# Minibinder design against a Spirochaetota pyridoxamine 5'-phosphate oxidase N-terminal domain-containing protein

Target sequence: MQDGKEKVREIVKSAGYCHMATCVEGQPRVRPMKFVITEDFKFWCTTVNISGKVKELTDNARVELCWVDKQGTHLRVEGIADMSGGVEKKRKLLELHPGAKGLFSDENDPKLVHVEVIPTNVRWKDHSFGEYNIVPVE

Starting binder: NIDLSGMTDEEQIKKLFDLALEALENGDEREAADIFDEMYEVASNSKDSDYYLELFQDAKSYVDD

Predicted starting complex, target first:
Amino acid sequence: MQDGKEKVREIVKSAGYCHMATCVEGQPRVRPMKFVITEDFKFWCTTVNISGKVKELTDNARVELCWVDKQGTHLRVEGIADMSGGVEKKRKLLELHPGAKGLFSDENDPKLVHVEVIPTNVRWKDHSFGEYNIVPVE
Amino acid sequence: NIDLSGMTDEEQIKKLFDLALEALENGDEREAADIFDEMYEVASNSKDSDYYLELFQDAKSYVDD
């Protein structure tokens, strides 16, 4: 259990950006996003309040995240997005996420949106043939 | 026409990002694009350009739909 989550942390650190998929009335949308993983195994990023992603995630919180590294390892995370985080979560986000830290002045910035993806299915695979490695969540 | 004189690279990038978001909020996509182009130029010319170019990519990811 802890070993699987540590592997996930390693893949995310190594791959950097992921592609986050959303679904709007049956239409998939995908864009690059930078996530950090919290101590309690949640996936955090930011967006801005005026982004179309805010409405998309409000209308349908289901997402999938995909990282691919240079060795051909890929990580897939299905999850539920929650943008209700307040000032305390925003402050922690600025401490954990260099991109957010470098662009927003502080946790009270009204344009700053905290995005938490709560994982519901986590699986990864390297270049080897075979089945996905399933990482238990909850 | 944005006056960035006397600012550090960090101050310039944060200022430009705020202005780009304000332009987007007002529906001025052309102005926002011009401001993002200036952010890229500042990031590219920085002594710490690797850091600021990654920060520029983060800024784009925040506004991308």
């Amino acid at each position: 259990m802890q070993d699987g989550k540590e592997k996930v942390r390693e893949i995310v650190k190594s791959a950097g950006y992921c592609h986050m998929a959303t679904c709007v009335e049956g239409q998939p949308r995908v864009r690059p996003m930078k996530f950090v993983i919290t101590e309690d195994f949640k996936f955090w990023c930011t967006t801005v309040n005026i982004s179309g992603k805010v409405k998309e995630l409000t209308d349908n919180a289901r997402v999938e995240l995909c990282w691919v590294d240079k060795q051909g390892t890929h990580l897939r995370v299905e999850g539920i997005a929650d943008m209700s985080g307040g000032v305390e979560k925003k402050r922690k986000l600025l401490e954990l996420h260099p991109g957010a830290k470098g662009l927003f002045s502080d946790e009270n910035d009204p344009k700053l949106v905290h995005v938490e993806v709560i994982p519901t299915n986590v699986r990864w695979k390297d270049h080897s043939f075979g089945e996905y490695n399933i990482v238990p969540v909850e | 026409n944005i006056d960035l004189s006397g600012m550090t690279d960090e101050e310039q990038i944060k200022k430009l990002f705020d202005l780009a978001l304000e332009a987007l909020e007002n529906g001025d996509e052309r102005e926002a694009a011009d401001i993002f182009d200036e952010m890229y130029e500042v990031a590219s010319n920085s002594k710490d350009s690797d850091y600021y170019l990654e920060l520029f990519q983060d800024a784009k990811s925040y506004v991308d739909d």

All structures and outcomes below are computed predictions, and none has been confirmed by experiment.

Variant 1. F17V and L21F change neighboring turns of the binder's first helix, where F17 packs against target L103 and F104, and L21 against target V48 and K111. Compared with the starting design, the first parent, the variant is predicted to bind less well and is dropped. F21 reaches target F104, but V17 keeps only L103. A ring at 21 apparently does not make up for the one removed at 17, though either mutation could be responsible.

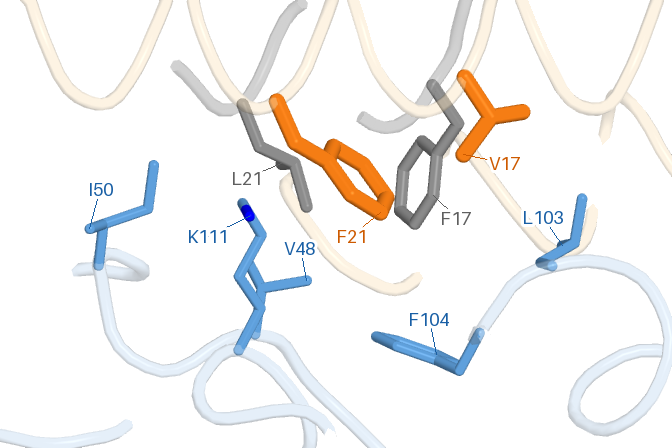
F17V and L21F near target V48, L103, F104 and K111, with old side chains in gray, new ones in orange and target residues in blue. Throughout, dashed lines are the polar contacts of just the one model drawn; the text goes by what most predictions agree on, which may be fewer bonds.

Variant 2. F17I replaces the same ring on target L103 and F104, while D58N neutralizes an aspartate in the binder's third helix that hydrogen bonds to target Y17 and rests on G99. The pair is expected to weaken binding greatly, and the parent stays. The complex is too uncertain for new contacts to be read, so the cause cannot be traced to either position.

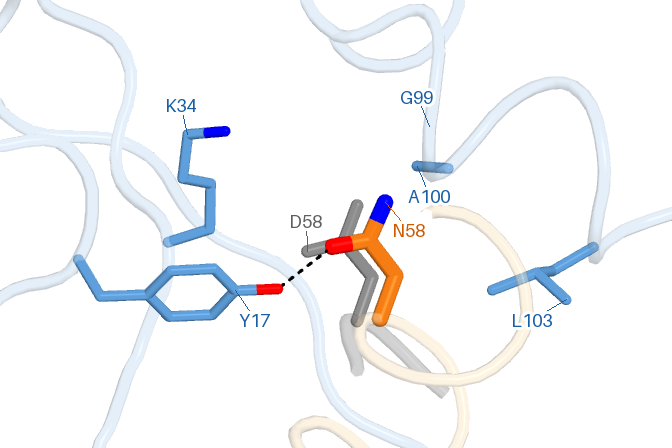
D58N with target Y17, K34, G99 and L103.

Variant 3. L21V shortens the binder leucine that touches target V48 and K111. With the parent as the baseline, it raises predicted affinity and becomes the new parent. V21 sits against target I50 and K111. Binder F17 now also reaches target V48 and K111, and binder D18 forms a salt bridge with K111. The smaller side chain probably lets the first helix settle so that its neighbors fit better.

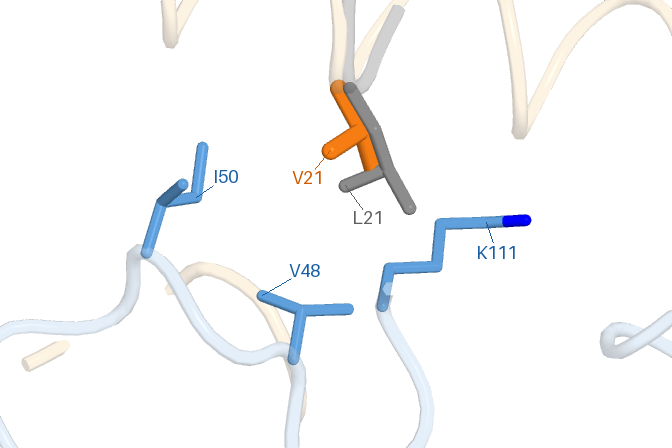
L21V with target V48, I50 and K111.

Variant 4. S61T and D64S lie near the binder's C-terminus. S61, in the third helix, makes a backbone hydrogen bond with target K53, and D64, in the tail, makes such bonds with target S51 and K53. Together the mutations are expected to strengthen the complex, and both are carried forward. T61 and S64 keep the same bonds, so the contacts explain neither the gain nor which mutation supplies it.

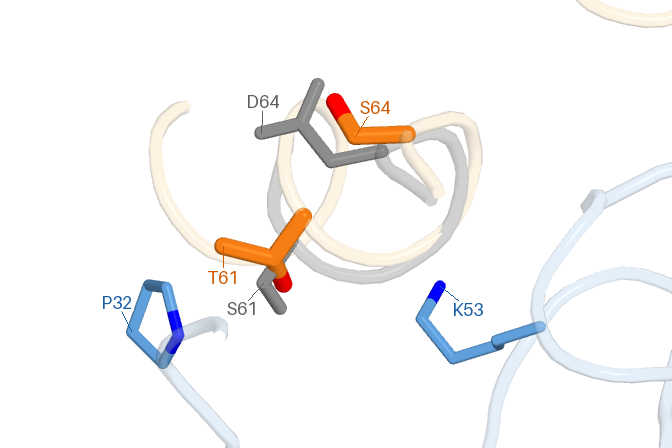
S61T and D64S with target P32 and K53.

Variant 5. V21A further trims the binder side chain lying against target I50 and K111. It weakens predicted binding, and valine is retained. A21 still touches K111 but loses I50. With leucine also ranking below valine, the position seems to need enough hydrocarbon to reach I50 without crowding its neighbors.

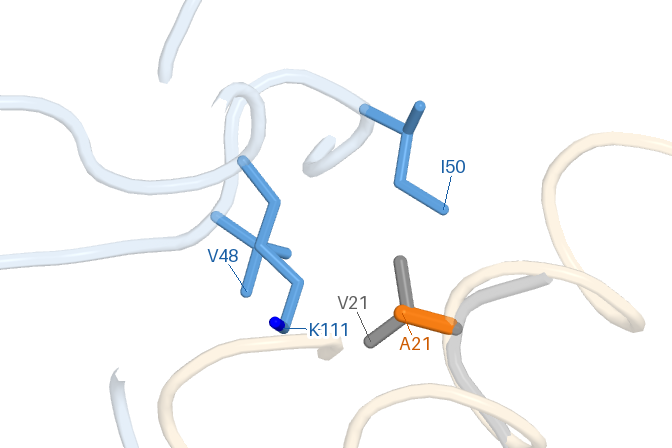
V21A with target V48, I50 and K111.

Variant 6. D58E and Y62I both change the binder's third helix. D58 hydrogen bonds to target Y17, while Y62 covers target T46, T47, G99, L103 and F104 and makes backbone hydrogen bonds with T47 and K53. Set against the parent, the variant is predicted to bind better and takes its place. E58 only grazes the target. I62 keeps the backbone bonds and the packing on T46, T47 and F104, trading G99 and L103 for V48. A compact, branched side chain may suit this stretch of target strand better than tyrosine, though this pair alone cannot separate the mutations.

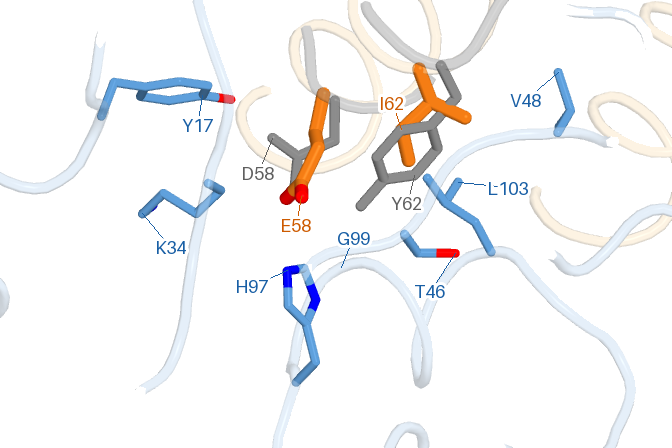
D58E and Y62I with target Y17, K34, T46, V48 and L103.

Variant 7. L55M and V63T alter two hydrophobic residues of the third helix. L55 lies on G99, G102 and L103 of a target helix, and V63 touches target V48. The pair is expected to weaken binding sharply and is discarded. M55 loses G99, and binder K14 loses both its packing on target G102 and its hydrogen bond to the backbone of K101. T63 still meets V48, but brings a hydroxyl to a nonpolar contact. Poorer cover of the target helix and that added polarity are both plausible causes.

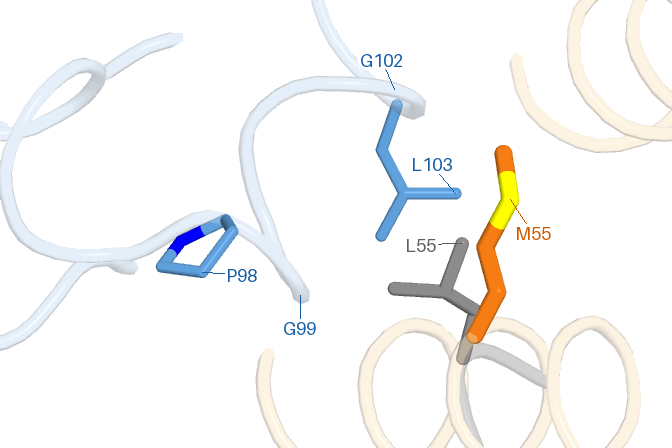
L55M with target P98, G99, G102 and L103.

Variant 8. A59W puts a large ring in place of a third-helix alanine that touches target L103. Relative to the parent, it lowers predicted affinity, so alanine stays. W59 keeps L103 and adds a hydrogen bond to the backbone of target G99. However, binder K14 loses target K101 and G102 and ends up near the like charge of K111. The extra bulk probably shifts the binder at a cost that the new bond cannot repay.

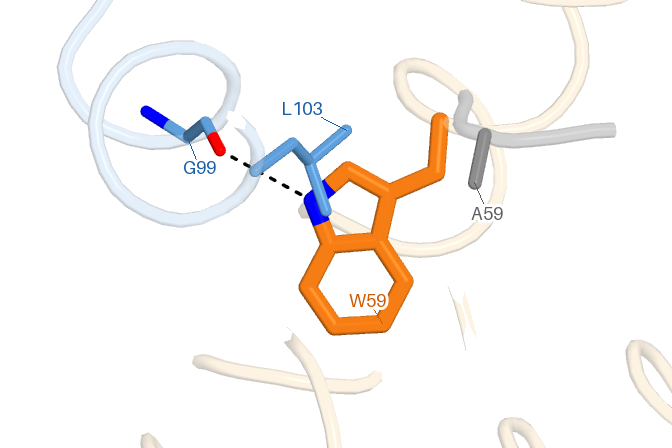
A59W with target G99 and L103.

Variant 9. E25D shortens a first-helix glutamate resting on target I50. D65N neutralizes the side chain of the binder's last residue, which packs on target G52, hydrogen bonds to its backbone and makes a backbone hydrogen bond with R31. The pair is expected to leave the complex about as stable as before, and is not adopted. Both new residues keep these contacts, although binder V63 slips off target V48. Neither the length at 25 nor the charge at 65 looks critical.

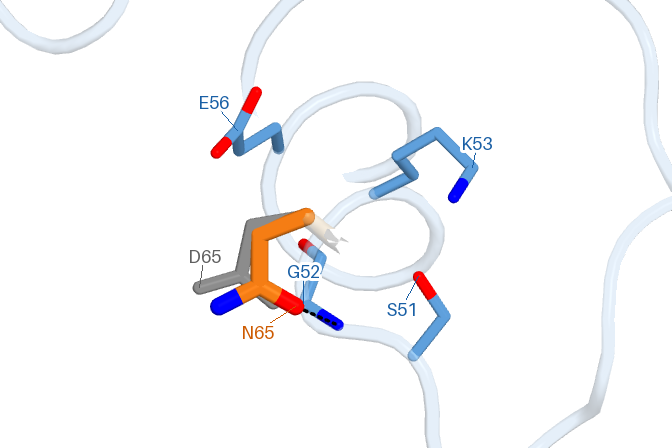
D65N with target S51, G52, K53 and E56.

Variant 10. E25R reverses the charge beside target I50, and L55W enlarges the binder leucine on target G99, G102 and L103. Together they weaken predicted binding, leaving the parent in place. R25 still touches I50, and W55 keeps the leucine's partners while adding a hydrogen bond to the G99 backbone. Yet binder K14 again loses target K101 and G102, and binder I62 leaves V48. The resemblance to A59W suggests that bulk here displaces K14, but the arginine may also contribute.

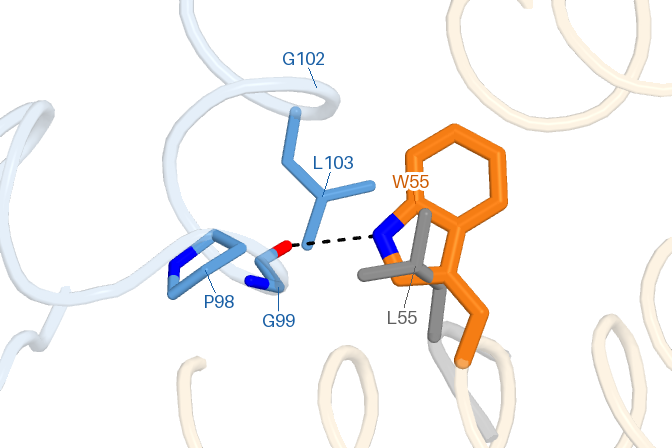
L55W with target P98, G99, G102 and L103.

Variant 11. E58D restores aspartate where the parent's glutamate only brushes target Y17, K34, H97, G99 and L103. Its predicted binding is judged about equal to the parent's, so E58 remains. D58 regains hydrogen bonding to target Y17 and packing on G99, while binder I62 loses V48. Since either acid serves, the gain in variant 6 most likely comes from Y62I.

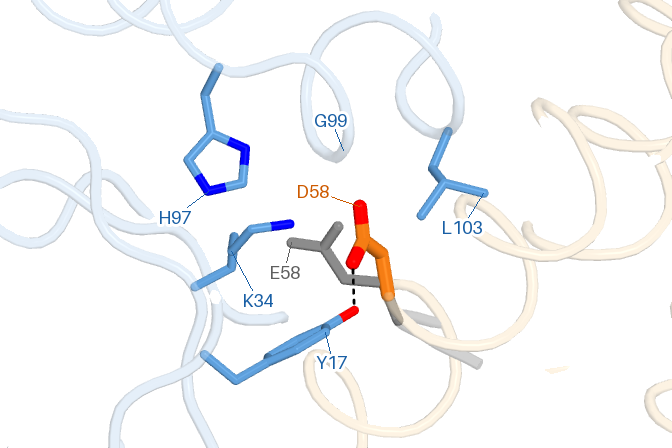
E58D with target Y17, K34, H97, G99 and L103.

Variant 12. Q57M replaces a third-helix glutamine that makes only glancing contact with target Y17. The expectation is that binding stays much the same, and the mutation is not kept. M57 is just as peripheral, so its more hydrophobic side chain probably finds nothing to bury itself against.

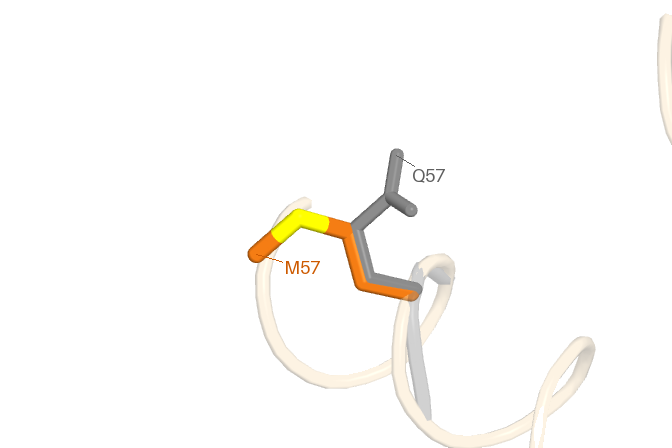
Q57M, with no target residue close enough to be drawn.

Variant 13. K14Y replaces the first-helix lysine that lies along target G102, L103 and F104 and hydrogen bonds to the backbone of K101. Against the parent, it greatly lowers predicted affinity and is rejected. Y14 keeps G102 and L103 but loses F104 and the hydrogen bond. Other packing loosens too: binder F17 leaves target V48, V21 leaves I50 and L55 leaves G102. Lysine probably fits because its flexible stem can follow the surface while its amine meets a carbonyl at the end of the target helix, an arrangement a rigid ring does not reproduce.

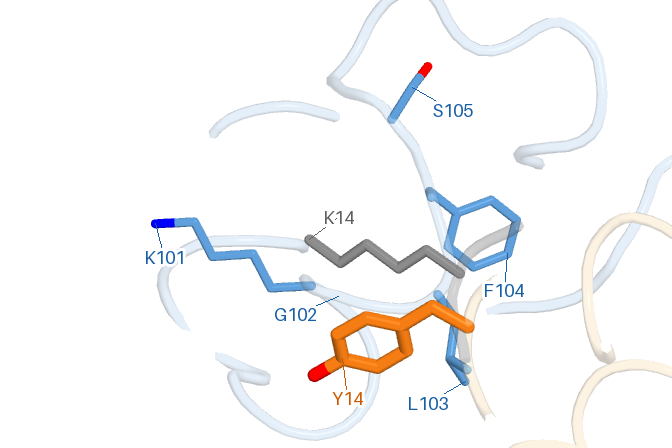
K14Y with target K101, G102, L103 and F104.

Variant 14. F17M and L55A change two binder residues that share target L103. F17 also contacts target V48, F104 and K111, and L55 also covers G99 and G102. The pair is expected to weaken the complex severely, and the parent stands. M17 and A55 each keep only L103, and binder K14 loses its bond to target K101. Thinner hydrophobic packing is the likely cause, though the share of each mutation is unknown.

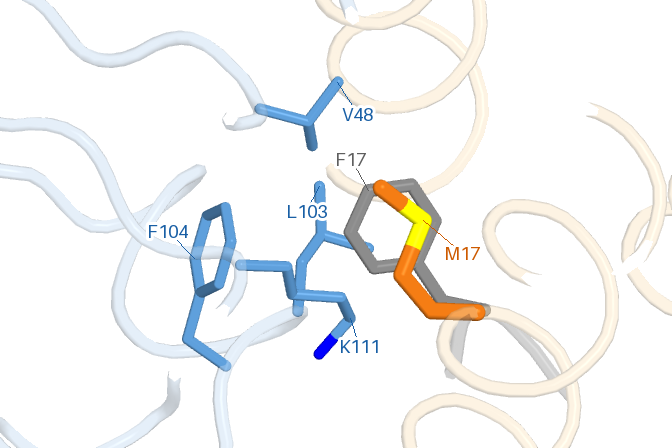
F17M with target V48, L103, F104 and K111.

Variant 15. E58D and D65N combine changes to the binder glutamate skimming the surface around target Y17 and the terminal aspartate at target R31 and G52. They have little effect on predicted binding and are not carried forward. D58 hydrogen bonds to target Y17 and forms a salt bridge with K34, N65 keeps the aspartate's contacts, and binder I62 exchanges target V48 for G99. The added polar contacts may gain little because they compete with water.

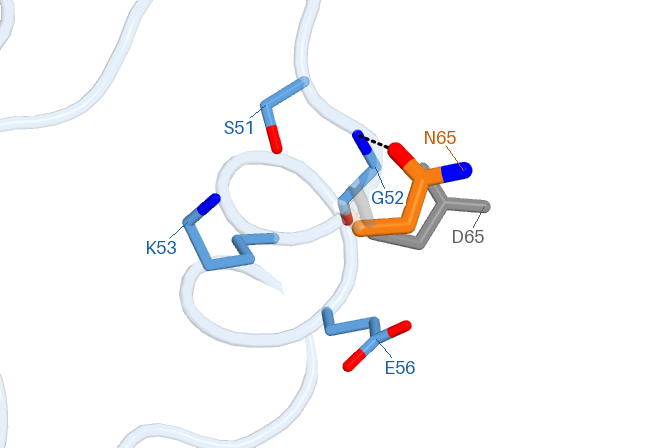
D65N with target S51, G52, K53 and E56.

Variant 16. D65N alone removes the side-chain charge from the binder residue that meets target R31 and G52. Compared with the parent, its predicted binding is equivalent, and D65 stays. N65 makes the same contacts. Because the hydrogen bonds involve backbone atoms, an amide can plausibly serve as well as a carboxylate.

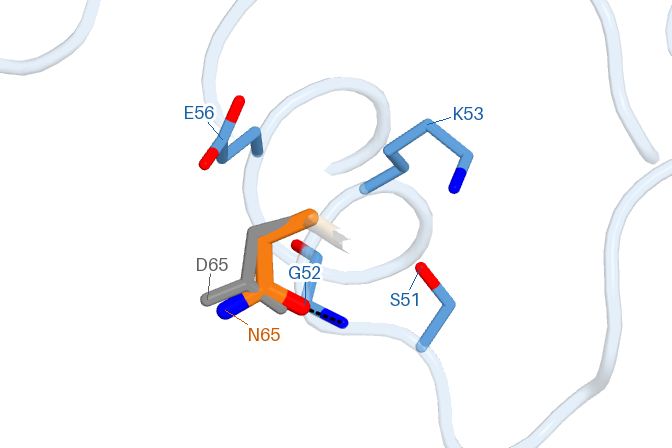
D65N with target S51, G52, K53 and E56.

Variant 17. I62L moves the branch point of the binder side chain packed on target T46, T47, V48 and F104. It is expected to leave binding roughly unchanged, so the parent is retained. L62 keeps T46, F104 and the backbone bonds with T47 and K53, but no longer packs on T47 or V48. Size and aliphatic character seem to matter more here than exact shape.

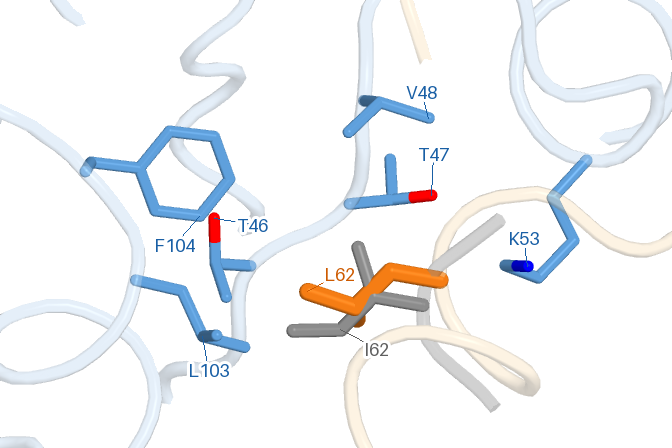
I62L with target T46, T47, V48, K53 and F104.

Variant 18. L55V shortens the binder leucine on target G99, G102 and L103, and I62F returns a ring to the site on target T46, T47, V48 and F104. With the parent as the baseline, the pair lowers predicted affinity and is set aside. V55 loses G99. F62 gives up packing on V48, though it gains a backbone hydrogen bond there and extends to target H97, A100 and L103. The result fits the earlier preference for isoleucine over tyrosine, but the shorter residue at 55 could equally account for it.

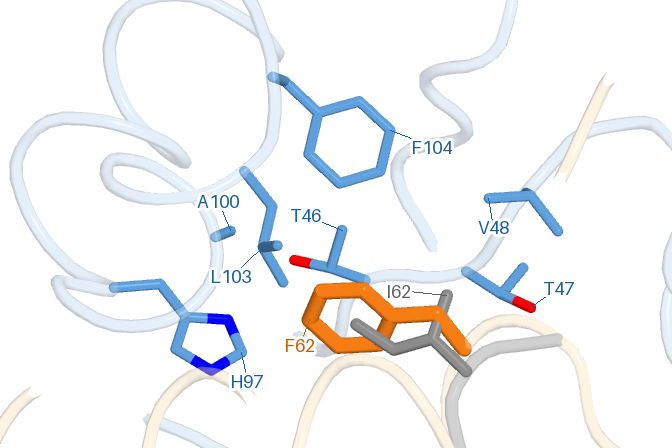
I62F with target T46, T47, V48, H97, L103 and F104.

Variant 19. F17W and I62W enlarge two binder residues that both contact target V48 and F104, with F17 also on L103 and K111, and I62 on T46 and T47. The pair is expected to weaken the complex greatly and is not kept. W17 hydrogen bonds to the backbone of target L103 but loses K111, and W62 spreads to A100 and L103. Binder K14 loses target K101 and G102. Two tryptophans probably overfill this shared surface, although neither is tested alone.

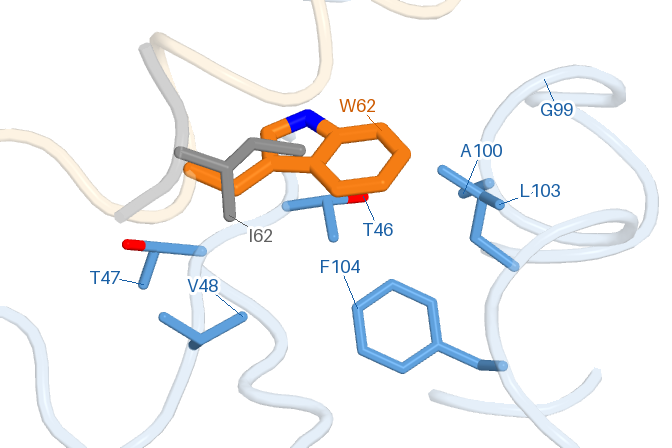
I62W with target T46, T47, V48, A100, L103 and F104.

The best design is variant 6, which carries L21V, D58E, S61T, Y62I and D64S. It is predicted to bind far better than the starting design, with a confidently modelled interface.

Final binder: NIDLSGMTDEEQIKKLFDLAVEALENGDEREAADIFDEMYEVASNSKDSDYYLELFQEAKTIVSD

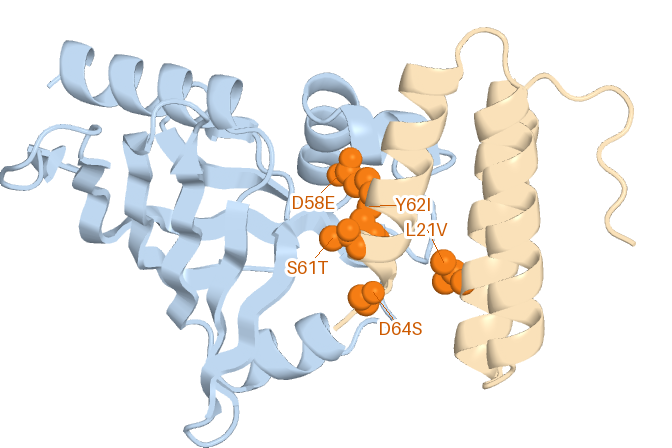
The final complex, with the target in pale blue, the binder in pale orange and the side chains that differ from the start as orange spheres.

The predictions favor closely fitted hydrophobic cover of target V48, I50 and the stretch from G99 to F104. On the binder's first helix, that means lysine at 14 reaching the target's K101 backbone, phenylalanine at 17 and valine at 21, with D18 paired to target K111. On the third helix, it means leucine at 55, a small residue at 59 and isoleucine or leucine at 62. Every variant that replaces F17 or L55 fares worse, but each includes a second mutation, so the case for those two is less direct.

The binder's C-terminal end holds target R31, T47 and S51 to K53 largely through hydrogen bonds involving the backbone, and T61 with S64 is favored as a pair. Binder E54 forms a salt bridge with target K34, though its value is untested. There is latitude for glutamine or methionine at 57, either acid at 25 or 58, and aspartate or asparagine at 65. The predictions argue against shrinking the central hydrophobic residues too far, and against adding large rings beside the target's G99 to L103 helix, where a new hydrogen bond repeatedly comes with the loss of binder K14's hold on target K101 and G102.